Student: Which surface of the target does the binder cover? The target is a DUF3368 domain-containing protein from Cyanophyceae, and the binder is a small helical protein of 87 residues.
Target sequence: MIVVSDTSPICYLLLIGEIKLLPQLYGQVLIPRIVQQELSDERSPIAVKNWIEKPPQWLIIQDVTVPVDKDLEPLDAGEKAAIILALQERANLIIIDETLGRKVARNKGLRVISCSVEYLHFGGRKAEGSGSCLRSIP
Starting binder: QRRRLSSREKLLLLFNMFLEMAFPDDEDDEPKIEELAKKFSKMSPKEQIKFFMRMMKKAPPEEREEFRRFEKLMIKMLEEELEEEEQ

Predicted complex (target, then binder):
């Protein structure tokens, strides 16, 4: 099973202490190098930066070849790279939380999941603070 | 400081990830996923086991190996919840 992740799902799972679900469910997870760079940004939460400094063996970091593609144009760099990597590797699954990125990935034939749990009521009816890593990385 | 999820919150997270994998079409399936997740969250552990096993039987045969990893984790977490309630 080949699974690719964007930045926000990894940040979210790290901040709630559940990053180990990824290898338990999928064995290995691929990220583009741009996503690694976003996780290691100085403005990322310290727990996230410390974790990515010594990436676990199950996290596979790969470079991507960036095509010209109008469908990807409105997405941020991490989302573009994650979708490109998933298409390049013929991934079974891509993990993206942001609505537009999920829609674009789905339209390109990828199976999409999210780690957002708003309707599961973690700490209330809305899961506050999930995905905040993306907003900390310009 | 890392924020830790309770055993029940971990179970709900895992179940949501399973539902999104089982129902891949967000536009048509999102209301169903949300409804099922709410229903699951209100069940007792015994009810949750029955509900999850019923959902697994509906999974397409070609995807069952992918779902077995979810099954192992879900059943383990549900059994741990059930033991805690019986005390």
């Amino acid at each position: 099973m080949i699974v690719v992740s964007d930045t926000s799902p990894i940040c979210y799972l790290l901040l709630i202490g559940e990053i180990k679900l990824l290898p338990q469910l999928y064995g290995q997870v691929l990220i583009p190098r741009i996503v690694q760079q976003e996780l290691s940004d100085e403005r990322s939460p310290i727990a996230v930066k410390n974790w990515i400094e010594k990436p676990p063996q199950w996290l596979i970091i790969q470079d991507v070849t960036v095509p010209v593609d109008k469908d990807l144009e409105p997405l941020d760099a991490g989302e573009k790279a994650a979708i490109i990597l998933a298409l390049q590797e013929r991934a079974n699954l891509i993990i993206i939380d942001e609505t537009l990125g999920r829609k674009v990935a789905r339209n390109k034939g990828l199976r999409v999941i999210s780690c957002s749990v708003e309707y599961l009521h973690f700490g209330g009816r809305k899961a506050e603070g999930s995905g905040s890593c993306l907003r900390s990385i310009p | 400081q890392r924020r830790r999820l309770s055993s029940r919150e971990k179970l709900l997270l895992l179940f949501n990830m399973f539902l999104e994998m089982a129902f891949p079409d967000d536009e048509d399936d999102e209301p169903k996923i949300e409804e099922l997740a709410k229903k699951f969250s209100k069940m007792s552990p015994k009810e949750q086991i029955k509900f999850f096993m019923r959902m697994m039987k509906k999974a397409p045969p070609e995807e069952r190996e992918e779902f077995r990893r979810f099954e192992k984790l879900m059943i383990k977490m549900l059994e741990e919840e059930l033991e805690e309630e019986e005390q």

Tutor: The surface combines helices and loops. The target's helices offer Leu13, Leu14, Leu15, Ile16, Glu18, Leu21, Gln24, Leu25 and Tyr26, with Arg102 and Arg106 further along the chain. Its loops add Met1, Arg111, Val112, Ile113, Ser114, Cys115, Val117, Tyr119, Leu120 and Phe122, and Leu93 comes from a strand. So there is plenty of grease, one acidic residue in Glu18, and three arginines. Everything we say about structure or binding is calculated, not measured, and whether any of these designs truly binds is unknown. For the starting binder, the model doesn't settle on a trustworthy placement against the target.

Student: Take the first step, on the starting binder. Does the mutation lysine 38 to methionine, in the second helix, make it less effective at binding the target?

Tutor: No; it is predicted to be about equally effective, so the starting binder remains the current lead. Neither Lys38 nor Met38 has a reliably placed contact with the target. The contacts therefore can't tell us why swapping a charged side chain for a greasy one changes so little.

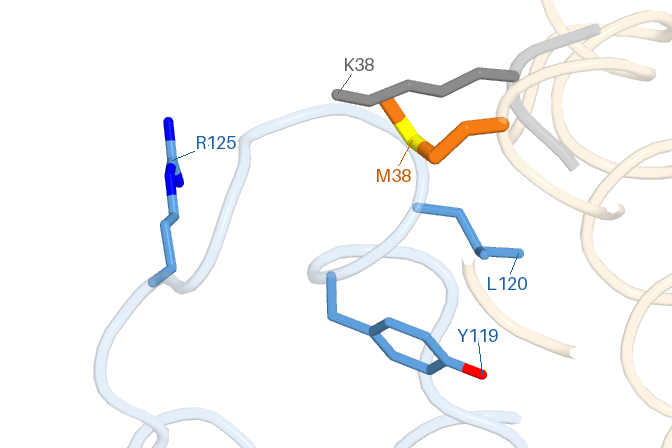
Lysine 38 to methionine, with the old side chain in gray, the new one in orange, and the target's Tyr119, Leu120 and Arg125 in blue. Only one of the repeated predictions is pictured each time, with dashes for its possible hydrogen bonds; a bond that most other predictions lack is treated as absent in the text.

Student: How would you rate arginine 2 to leucine, in the loop at the start of the binder: helps, hurts, or neutral?

Tutor: It helps, by prediction, and the mutated binder becomes the current lead. Arg2 had no dependable placement, while Leu2 rests against the target's Tyr12 and Leu15. A greasy side chain is compatible with those neighbors, but without a reliable "before" picture, the contacts can't show what produced the gain.

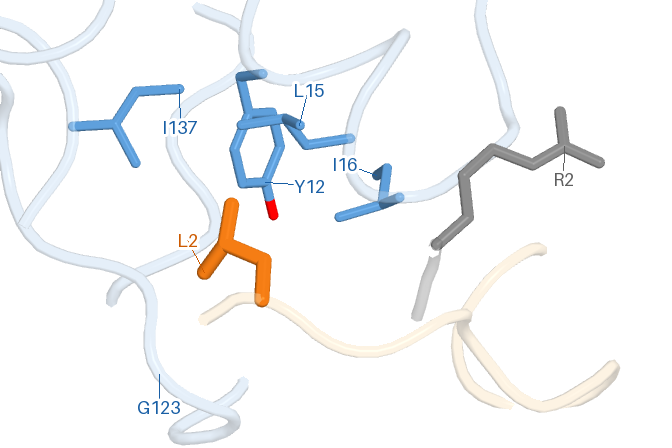
Arginine 2 to leucine near the target's Tyr12, Leu15 and Ile16, with the old binder laid onto the new pose.

Student: What happens to affinity for the target when leucine 73 to histidine is introduced into the current lead?

Tutor: Predicted affinity falls, and the current lead stays as it was. Leu73, in the fourth helix, makes light contact with the target's Leu21, Gln24 and Leu25. With His73 the model no longer gives a trustworthy placement. Probably the more polar histidine is a poorer match for the two leucines.

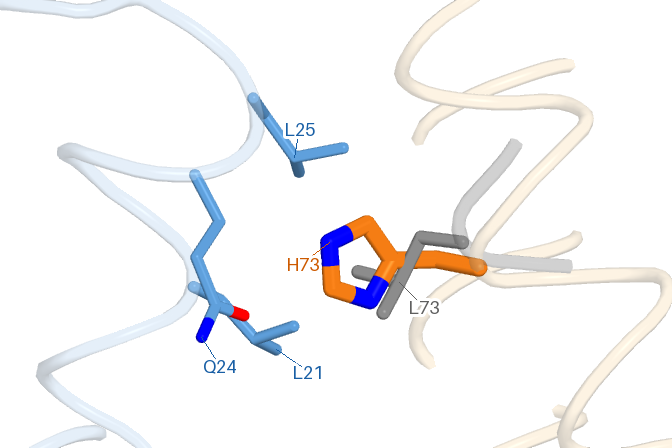
Leucine 73 to histidine beside the target's Leu21, Gln24 and Leu25.

Student: Does serine 41 to glutamate, in the second helix, render the current lead less effective?

Tutor: No, the prediction is equal effectiveness, and the lead is unchanged. Neither Ser41 nor Glu41 keeps a lasting contact with the target. An added negative charge at a position that doesn't engage the target would plausibly matter little.

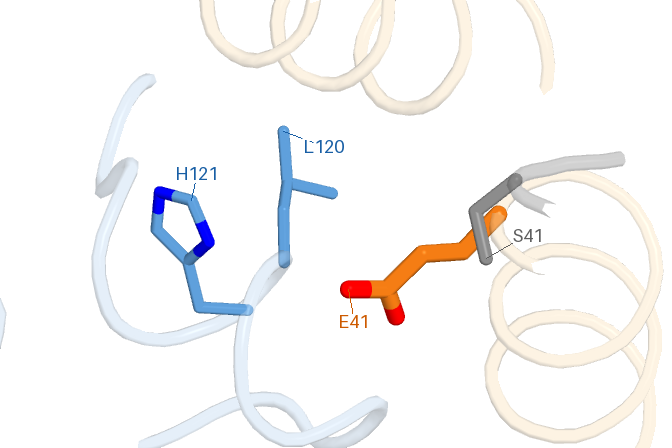
Serine 41 to glutamate, shown with the target's Leu120 and His121.

Student: Rate lysine 10 to glutamate, in the first helix, on that same lead. Does it help, hurt, or do neither?

Tutor: Neither: it is predicted to be neutral, and the lead stays put. Lys10 lies against the target's Glu18 and forms a salt bridge with it. Glu10 still touches Glu18, now with like charges close together, but it forms a salt bridge with the target's Lys20 instead. Elsewhere, the binder's Leu5 gains contact with Glu18 and its Leu13 with Val117, while the binder's Glu63 loses a salt bridge with Arg111. These gains and losses may roughly cancel.

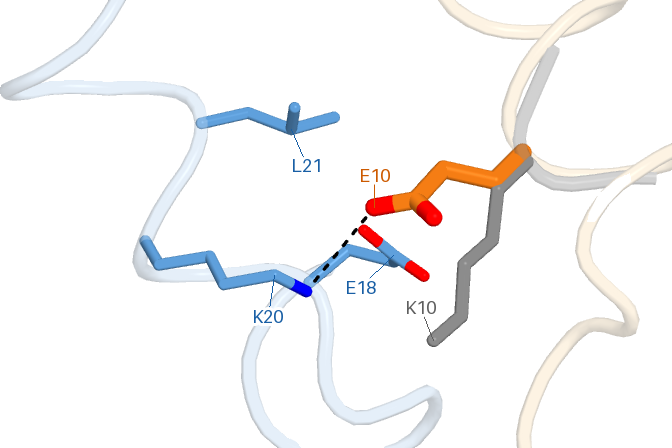
Lysine 10 to glutamate near the target's Glu18, Lys20 and Leu21.

Student: Next come three mutations together on the current lead: glutamate 9 to aspartate, methionine 21 to phenylalanine, and phenylalanine 70 to tyrosine. What happens to affinity?

Tutor: Predicted affinity rises by a large margin, and the triple mutant becomes the current lead. In the first helix, Glu9 only grazed the target's Leu120, whereas Asp9 rests on Phe122. Met21 had light contacts with Met1, Tyr26, Leu93, Arg111 and Ile113; Phe21 sits more firmly on Met1, Leu93 and Arg111, and its backbone hydrogen-bonds to Arg111. In the fourth helix, residue 70 keeps its contact with the target's Leu25 and Tyr26, and Tyr70 adds a hydrogen bond to Tyr26.

The whole pose also shifts. The binder's Leu13 now meets Glu18 and its Pro24 meets Arg111, while its Arg69 loses a hydrogen bond to the backbone of Tyr26. With three mutations and a moved pose, none of them can be given the credit.

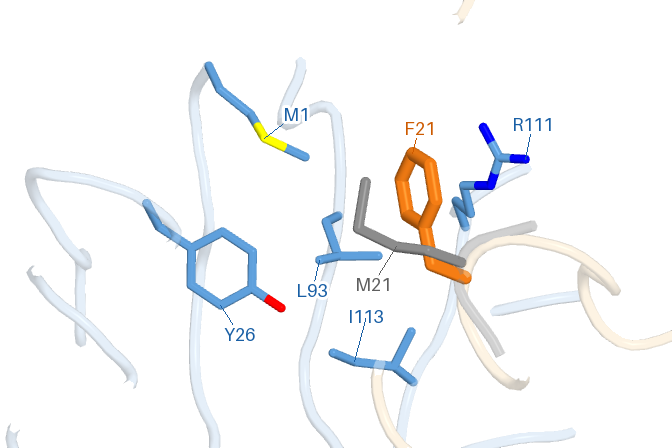
Methionine 21 to phenylalanine, one of the three mutations, near the target's Met1, Tyr26, Leu93, Arg111 and Ile113.

Student: On this lead, do aspartate 9 to tyrosine, leucine 13 to phenylalanine, and asparagine 16 to methionine, all in the first helix, make the binder less effective?

Tutor: Yes, it is predicted to be much less effective, so the lead is kept. Before the change, Asp9 touches the target's Phe122, the binder's Leu13 sits against Glu18 and Leu21, and Asn16 hydrogen-bonds to Tyr119 while resting on Leu120. Afterwards, none of the three new side chains has a reliable placement. Two of them are bulkier aromatics, which may crowd this helix, but the set doesn't reveal which mutation does the damage.

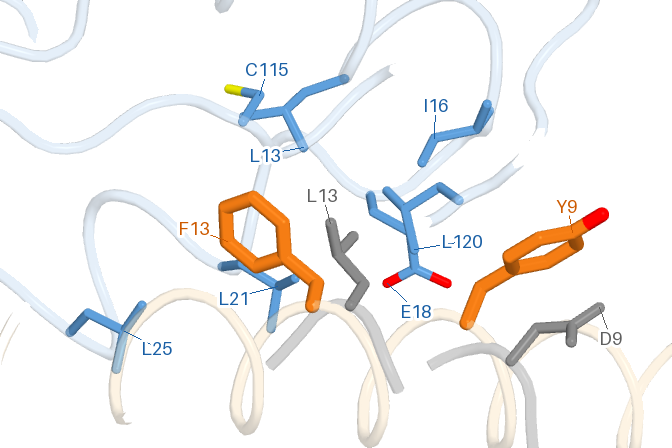
Leucine 13 to phenylalanine and aspartate 9 to tyrosine, with the target's Leu13, Ile16, Glu18, Leu21, Leu25, Cys115 and Leu120.

Student: Rate glutamate 63 to methionine, in a loop of the current lead: helps, hurts, or neutral?

Tutor: It hurts, according to the prediction, and the lead doesn't change. Glu63 forms a salt bridge with the target's Arg111, and Met63 has only slight contact with that arginine. The likely reason is charge: methionine can't pair with arginine as glutamate does.

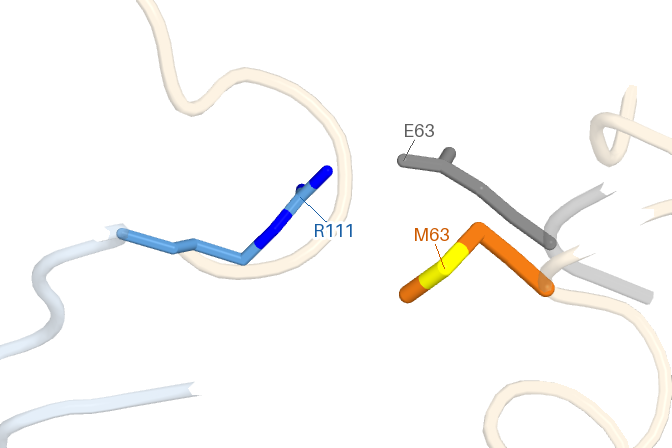
Glutamate 63 to methionine beside the target's Arg111.

Student: What happens to affinity when the current lead takes aspartate 9 to glutamate, aspartate 25 to proline, and tyrosine 70 to phenylalanine together?

Tutor: Predicted affinity falls sharply, and the lead stays. Residue 9 keeps its contact with the target's Phe122. Asp25, in a loop, had no lasting contact, while Pro25 rests on Arg106. Phe70 still touches Leu25 but loses both the contact and the hydrogen bond with Tyr26. That lost hydrogen bond may contribute, since phenylalanine has no hydroxyl, but the three mutations can't be separated.

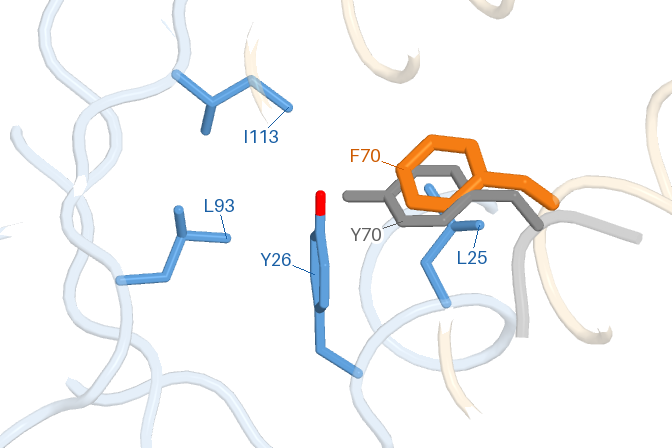
Tyrosine 70 to phenylalanine, one of the three mutations, near the target's Leu25, Tyr26, Leu93 and Ile113.

Student: Now a single mutation on the lead, leucine 13 to histidine. Does it render the binder less effective?

Tutor: Yes, less effective by prediction, so the lead holds. The binder's Leu13 sits against the target's Glu18 and Leu21. His13 gives up both and hydrogen-bonds through its side chain to the backbone of the target's Cys115. The binder's Arg4 gains contact with Gly17, but its Met17 loses Leu25. It seems the new polar contact doesn't repay the lost greasy ones.

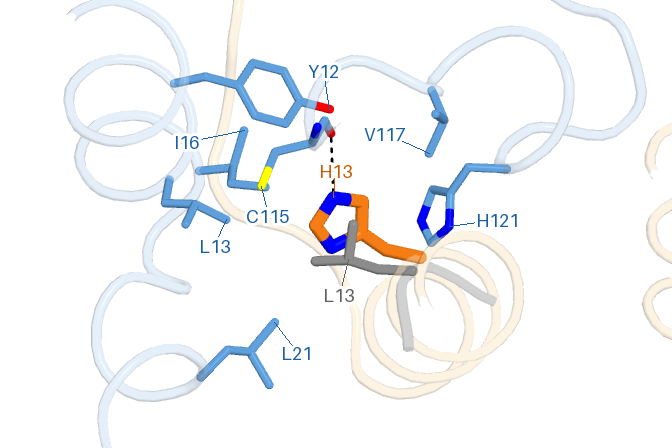
Leucine 13 to histidine, with the target's Tyr12, Leu13, Ile16, Leu21, Cys115, Val117 and His121.

Student: How do you rate tyrosine 70 to arginine on the current lead?

Tutor: It hurts badly, as the model sees it, and the lead is unchanged. Tyr70 rests on the target's Leu25 and Tyr26 and hydrogen-bonds to Tyr26. Arg70 has no trustworthy placement. A charged, non-aromatic side chain is probably a poor replacement between those two neighbors.

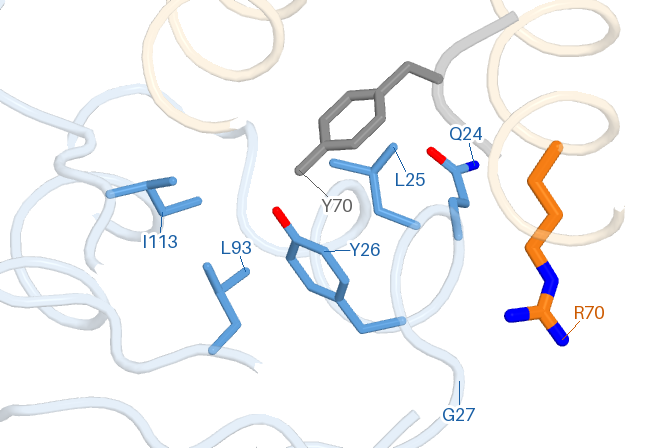
Tyrosine 70 to arginine near the target's Gln24, Leu25, Tyr26, Gly27, Leu93 and Ile113, with the variant laid onto the earlier design's pose.

Student: Back to position 10. What happens to affinity when lysine 10 to tyrosine goes into the current lead?

Tutor: Predicted affinity drops steeply, and the lead stays. Lys10 touches the target's Glu18 and forms a salt bridge with it, while Tyr10 has no dependable placement. Losing that salt bridge isn't a sufficient explanation, because glutamate also lost it and came out level, though on an earlier lead. Tyrosine's aromatic bulk may be the trouble, but that is a tentative reading.

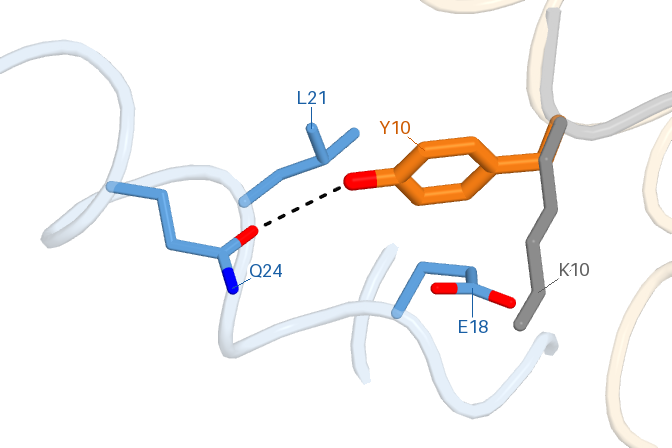
Lysine 10 to tyrosine near the target's Glu18, Leu21 and Gln24.

Student: Does leucine 2 to tryptophan leave the current lead less effective at binding?

Tutor: No; the model expects equal effectiveness, and the lead is kept. Leu2 touches the target's Leu15 and Ile16, and Trp2 keeps only Leu15. Both side chains are greasy, which may be why the exchange costs nothing noticeable.

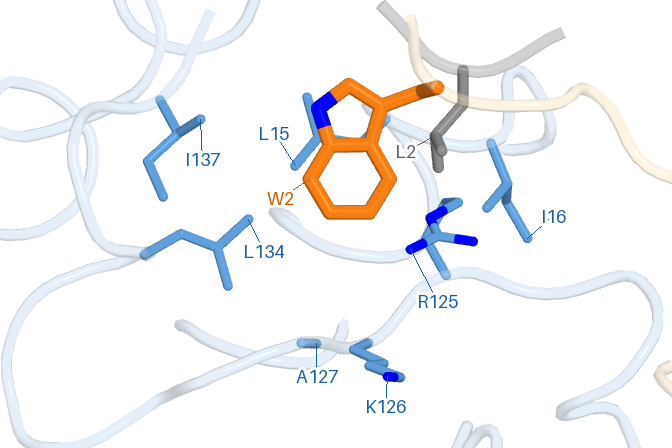
Leucine 2 to tryptophan, with the target's Leu15, Ile16, Arg125, Lys126, Ala127, Leu134 and Ile137.

Student: Rate proline 24 to glycine, in the loop after the first helix: helps, hurts, or neutral?

Tutor: It hurts, by prediction, and the lead remains. Pro24 rests on the target's Arg111. Gly24 loses that contact, though its backbone hydrogen-bonds to Arg106. The binder's Glu30 also gains salt bridges with Arg102 and Arg106, while its Leu5 loses Phe122. The new polar contacts evidently don't compensate in the model; glycine's lack of a side chain to rest on Arg111 may be part of the reason.

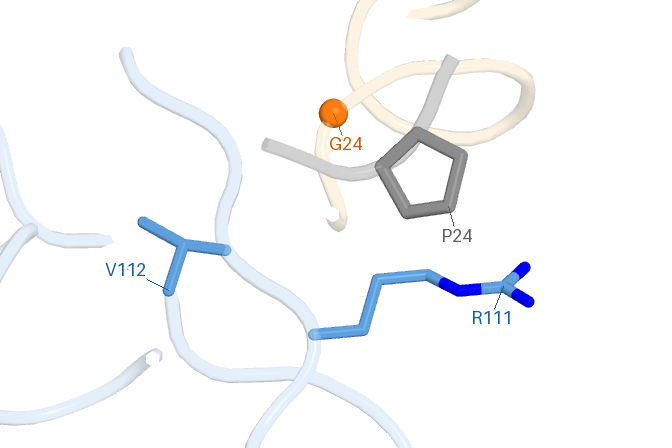
Proline 24 to glycine near the target's Arg111 and Val112.

Student: What happens to affinity when leucine 2 to lysine is tried on the current lead?

Tutor: Predicted affinity holds steady, and the lead is unchanged. Leu2 gives up the target's Leu15 and Ile16, and Lys2 has only a faint contact with Arg125. Since lysine does as well as leucine here, the earlier gain from replacing arginine can't be read as a strict need for grease at position 2. The contacts don't explain why losing them costs so little.

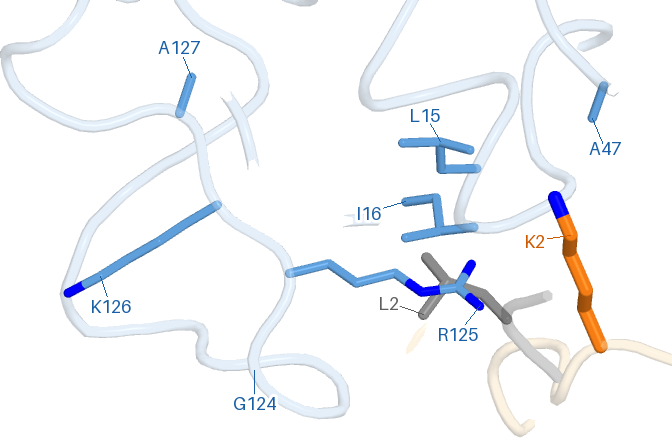
Leucine 2 to lysine, with the target's Leu15, Ile16, Ala47, Gly124, Arg125, Lys126 and Ala127.

Student: Does leucine 73 to aspartate make the current lead less effective?

Tutor: Yes, far less effective in the prediction, so the lead stays. In this lead, Leu73 sits on the target's Gln24 and Leu25, and Asp73 has no reliable placement. A negative charge probably suits the greasy side of this spot poorly, in keeping with the loss seen for histidine.

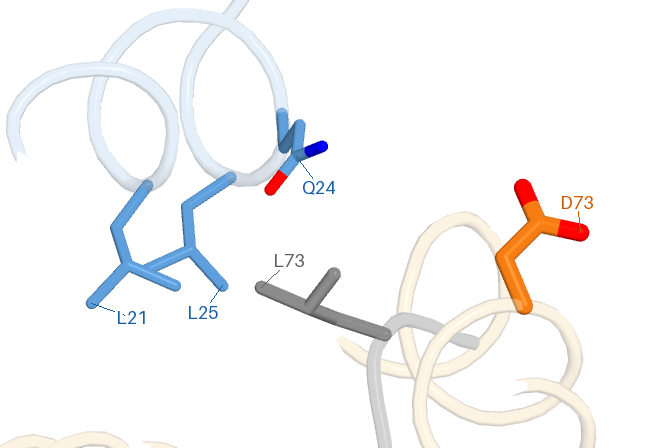
Leucine 73 to aspartate near the target's Leu21, Gln24 and Leu25, with the variant laid onto the earlier design's pose.

Student: Rate another trio on the lead: leucine 12 to arginine and glutamate 20 to leucine in the first helix, plus lysine 38 to methionine in the second.

Tutor: Together they hurt, the model predicts, and the lead is kept. The binder's Leu12 touches the target's Leu120 and Phe122, and Arg12 keeps only Phe122. Glu20 has a salt bridge with Arg102 and contact with Ile113; Leu20 trades them for Ser114, Val117 and Leu120. Residue 38 has no lasting contact either way.

Elsewhere, the binder's Pro24 gains Arg106, Asp26 gains a salt bridge with Arg102, and Glu30 gains Tyr119. Lost are Lys10's salt bridge with Glu18, Met17's contact with Leu25, and the hydrogen bond from Phe21's backbone to Arg111. Those losses fit a weaker interface, but the blame can't be divided.

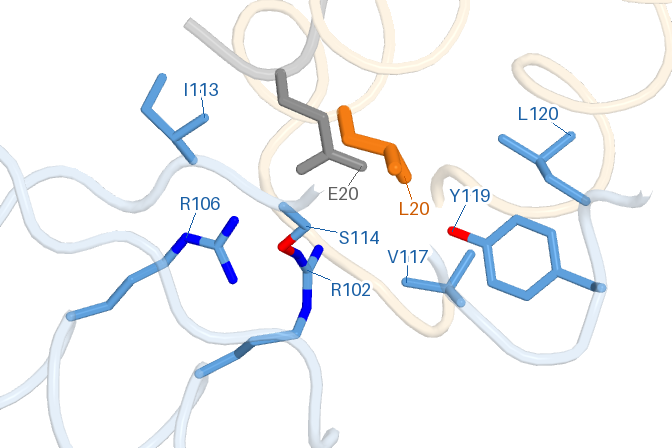
Glutamate 20 to leucine, one of the three mutations, near the target's Arg102, Arg106, Ile113, Ser114, Val117, Tyr119 and Leu120.

Student: What happens to affinity when glutamate 20 to glutamine is introduced alone?

Tutor: Predicted affinity rises, and this binder becomes the current lead. Glu20's salt bridge with the target's Arg102 gives way to a hydrogen bond from Gln20. Gln20 also keeps Ile113, adds contact with Ser114, and hydrogen-bonds through its side chain to Ser114's backbone. The binder's Met17 gains Ile113 as well. Plausibly, an uncharged but polar side chain serves this mixed spot well, with the added contacts outweighing the lost charge pair.

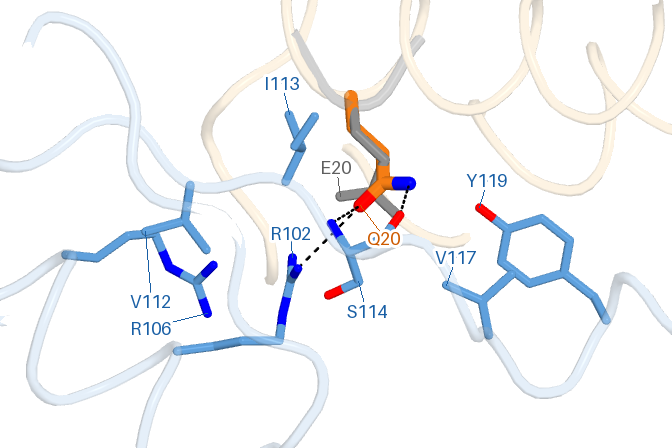
Glutamate 20 to glutamine near the target's Arg102, Arg106, Val112, Ile113, Ser114, Val117 and Tyr119.

Student: Which binder is the best overall, and what does it carry?

Tutor: It is this last lead, predicted to be far better than the starting binder, with a confidently modelled interface. It carries arginine 2 to leucine, glutamate 9 to aspartate, methionine 21 to phenylalanine, phenylalanine 70 to tyrosine, and glutamate 20 to glutamine.
Final binder: QLRRLSSRDKLLLLFNMFLQFAFPDDEDDEPKIEELAKKFSKMSPKEQIKFFMRMMKKAPPEEREEFRRYEKLMIKMLEEELEEEEQ

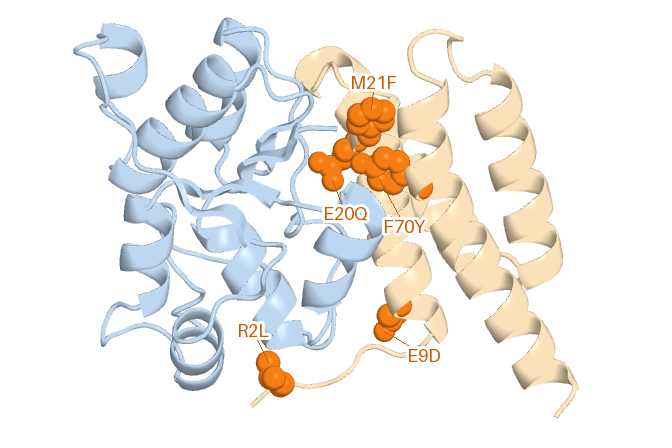
The whole final complex, with the target in pale blue, the binder in pale orange, and the side chains that differ from the start as orange spheres.

Student: So what does this target want from a binder?

Tutor: The predictions favor a first helix that is greasy where it meets grease and polar where it meets charge. Leucine suits binder position 13, against the target's Glu18 and Leu21; histidine there is predicted to be worse, and phenylalanine appeared only in a failing set. At position 20, glutamine looks better than glutamate, while leucine was tested only in company. Lysine at 10 pairs with Glu18. Glutamate was tolerated there on an earlier lead, but tyrosine is best avoided.

In the fourth helix, keep leucine at 73, beside Gln24 and Leu25, and avoid polar or charged replacements. Keep tyrosine at 70, beside Leu25 and Tyr26. Arginine is strongly disfavored there, and the case against phenylalanine is weaker because it came with other mutations.

In the loops, the predictions favor glutamate at 63 to pair with Arg111, and proline over glycine at 24. Position 2 is forgiving: leucine, tryptophan and lysine come out level in the later lead. Positions 38 and 41 show no lasting contact, and the single mutations tried there made no clear difference. Aspartate 9 and phenylalanine 21 arrived in a strongly improved set, so they are worth keeping, but their separate contributions remain unknown.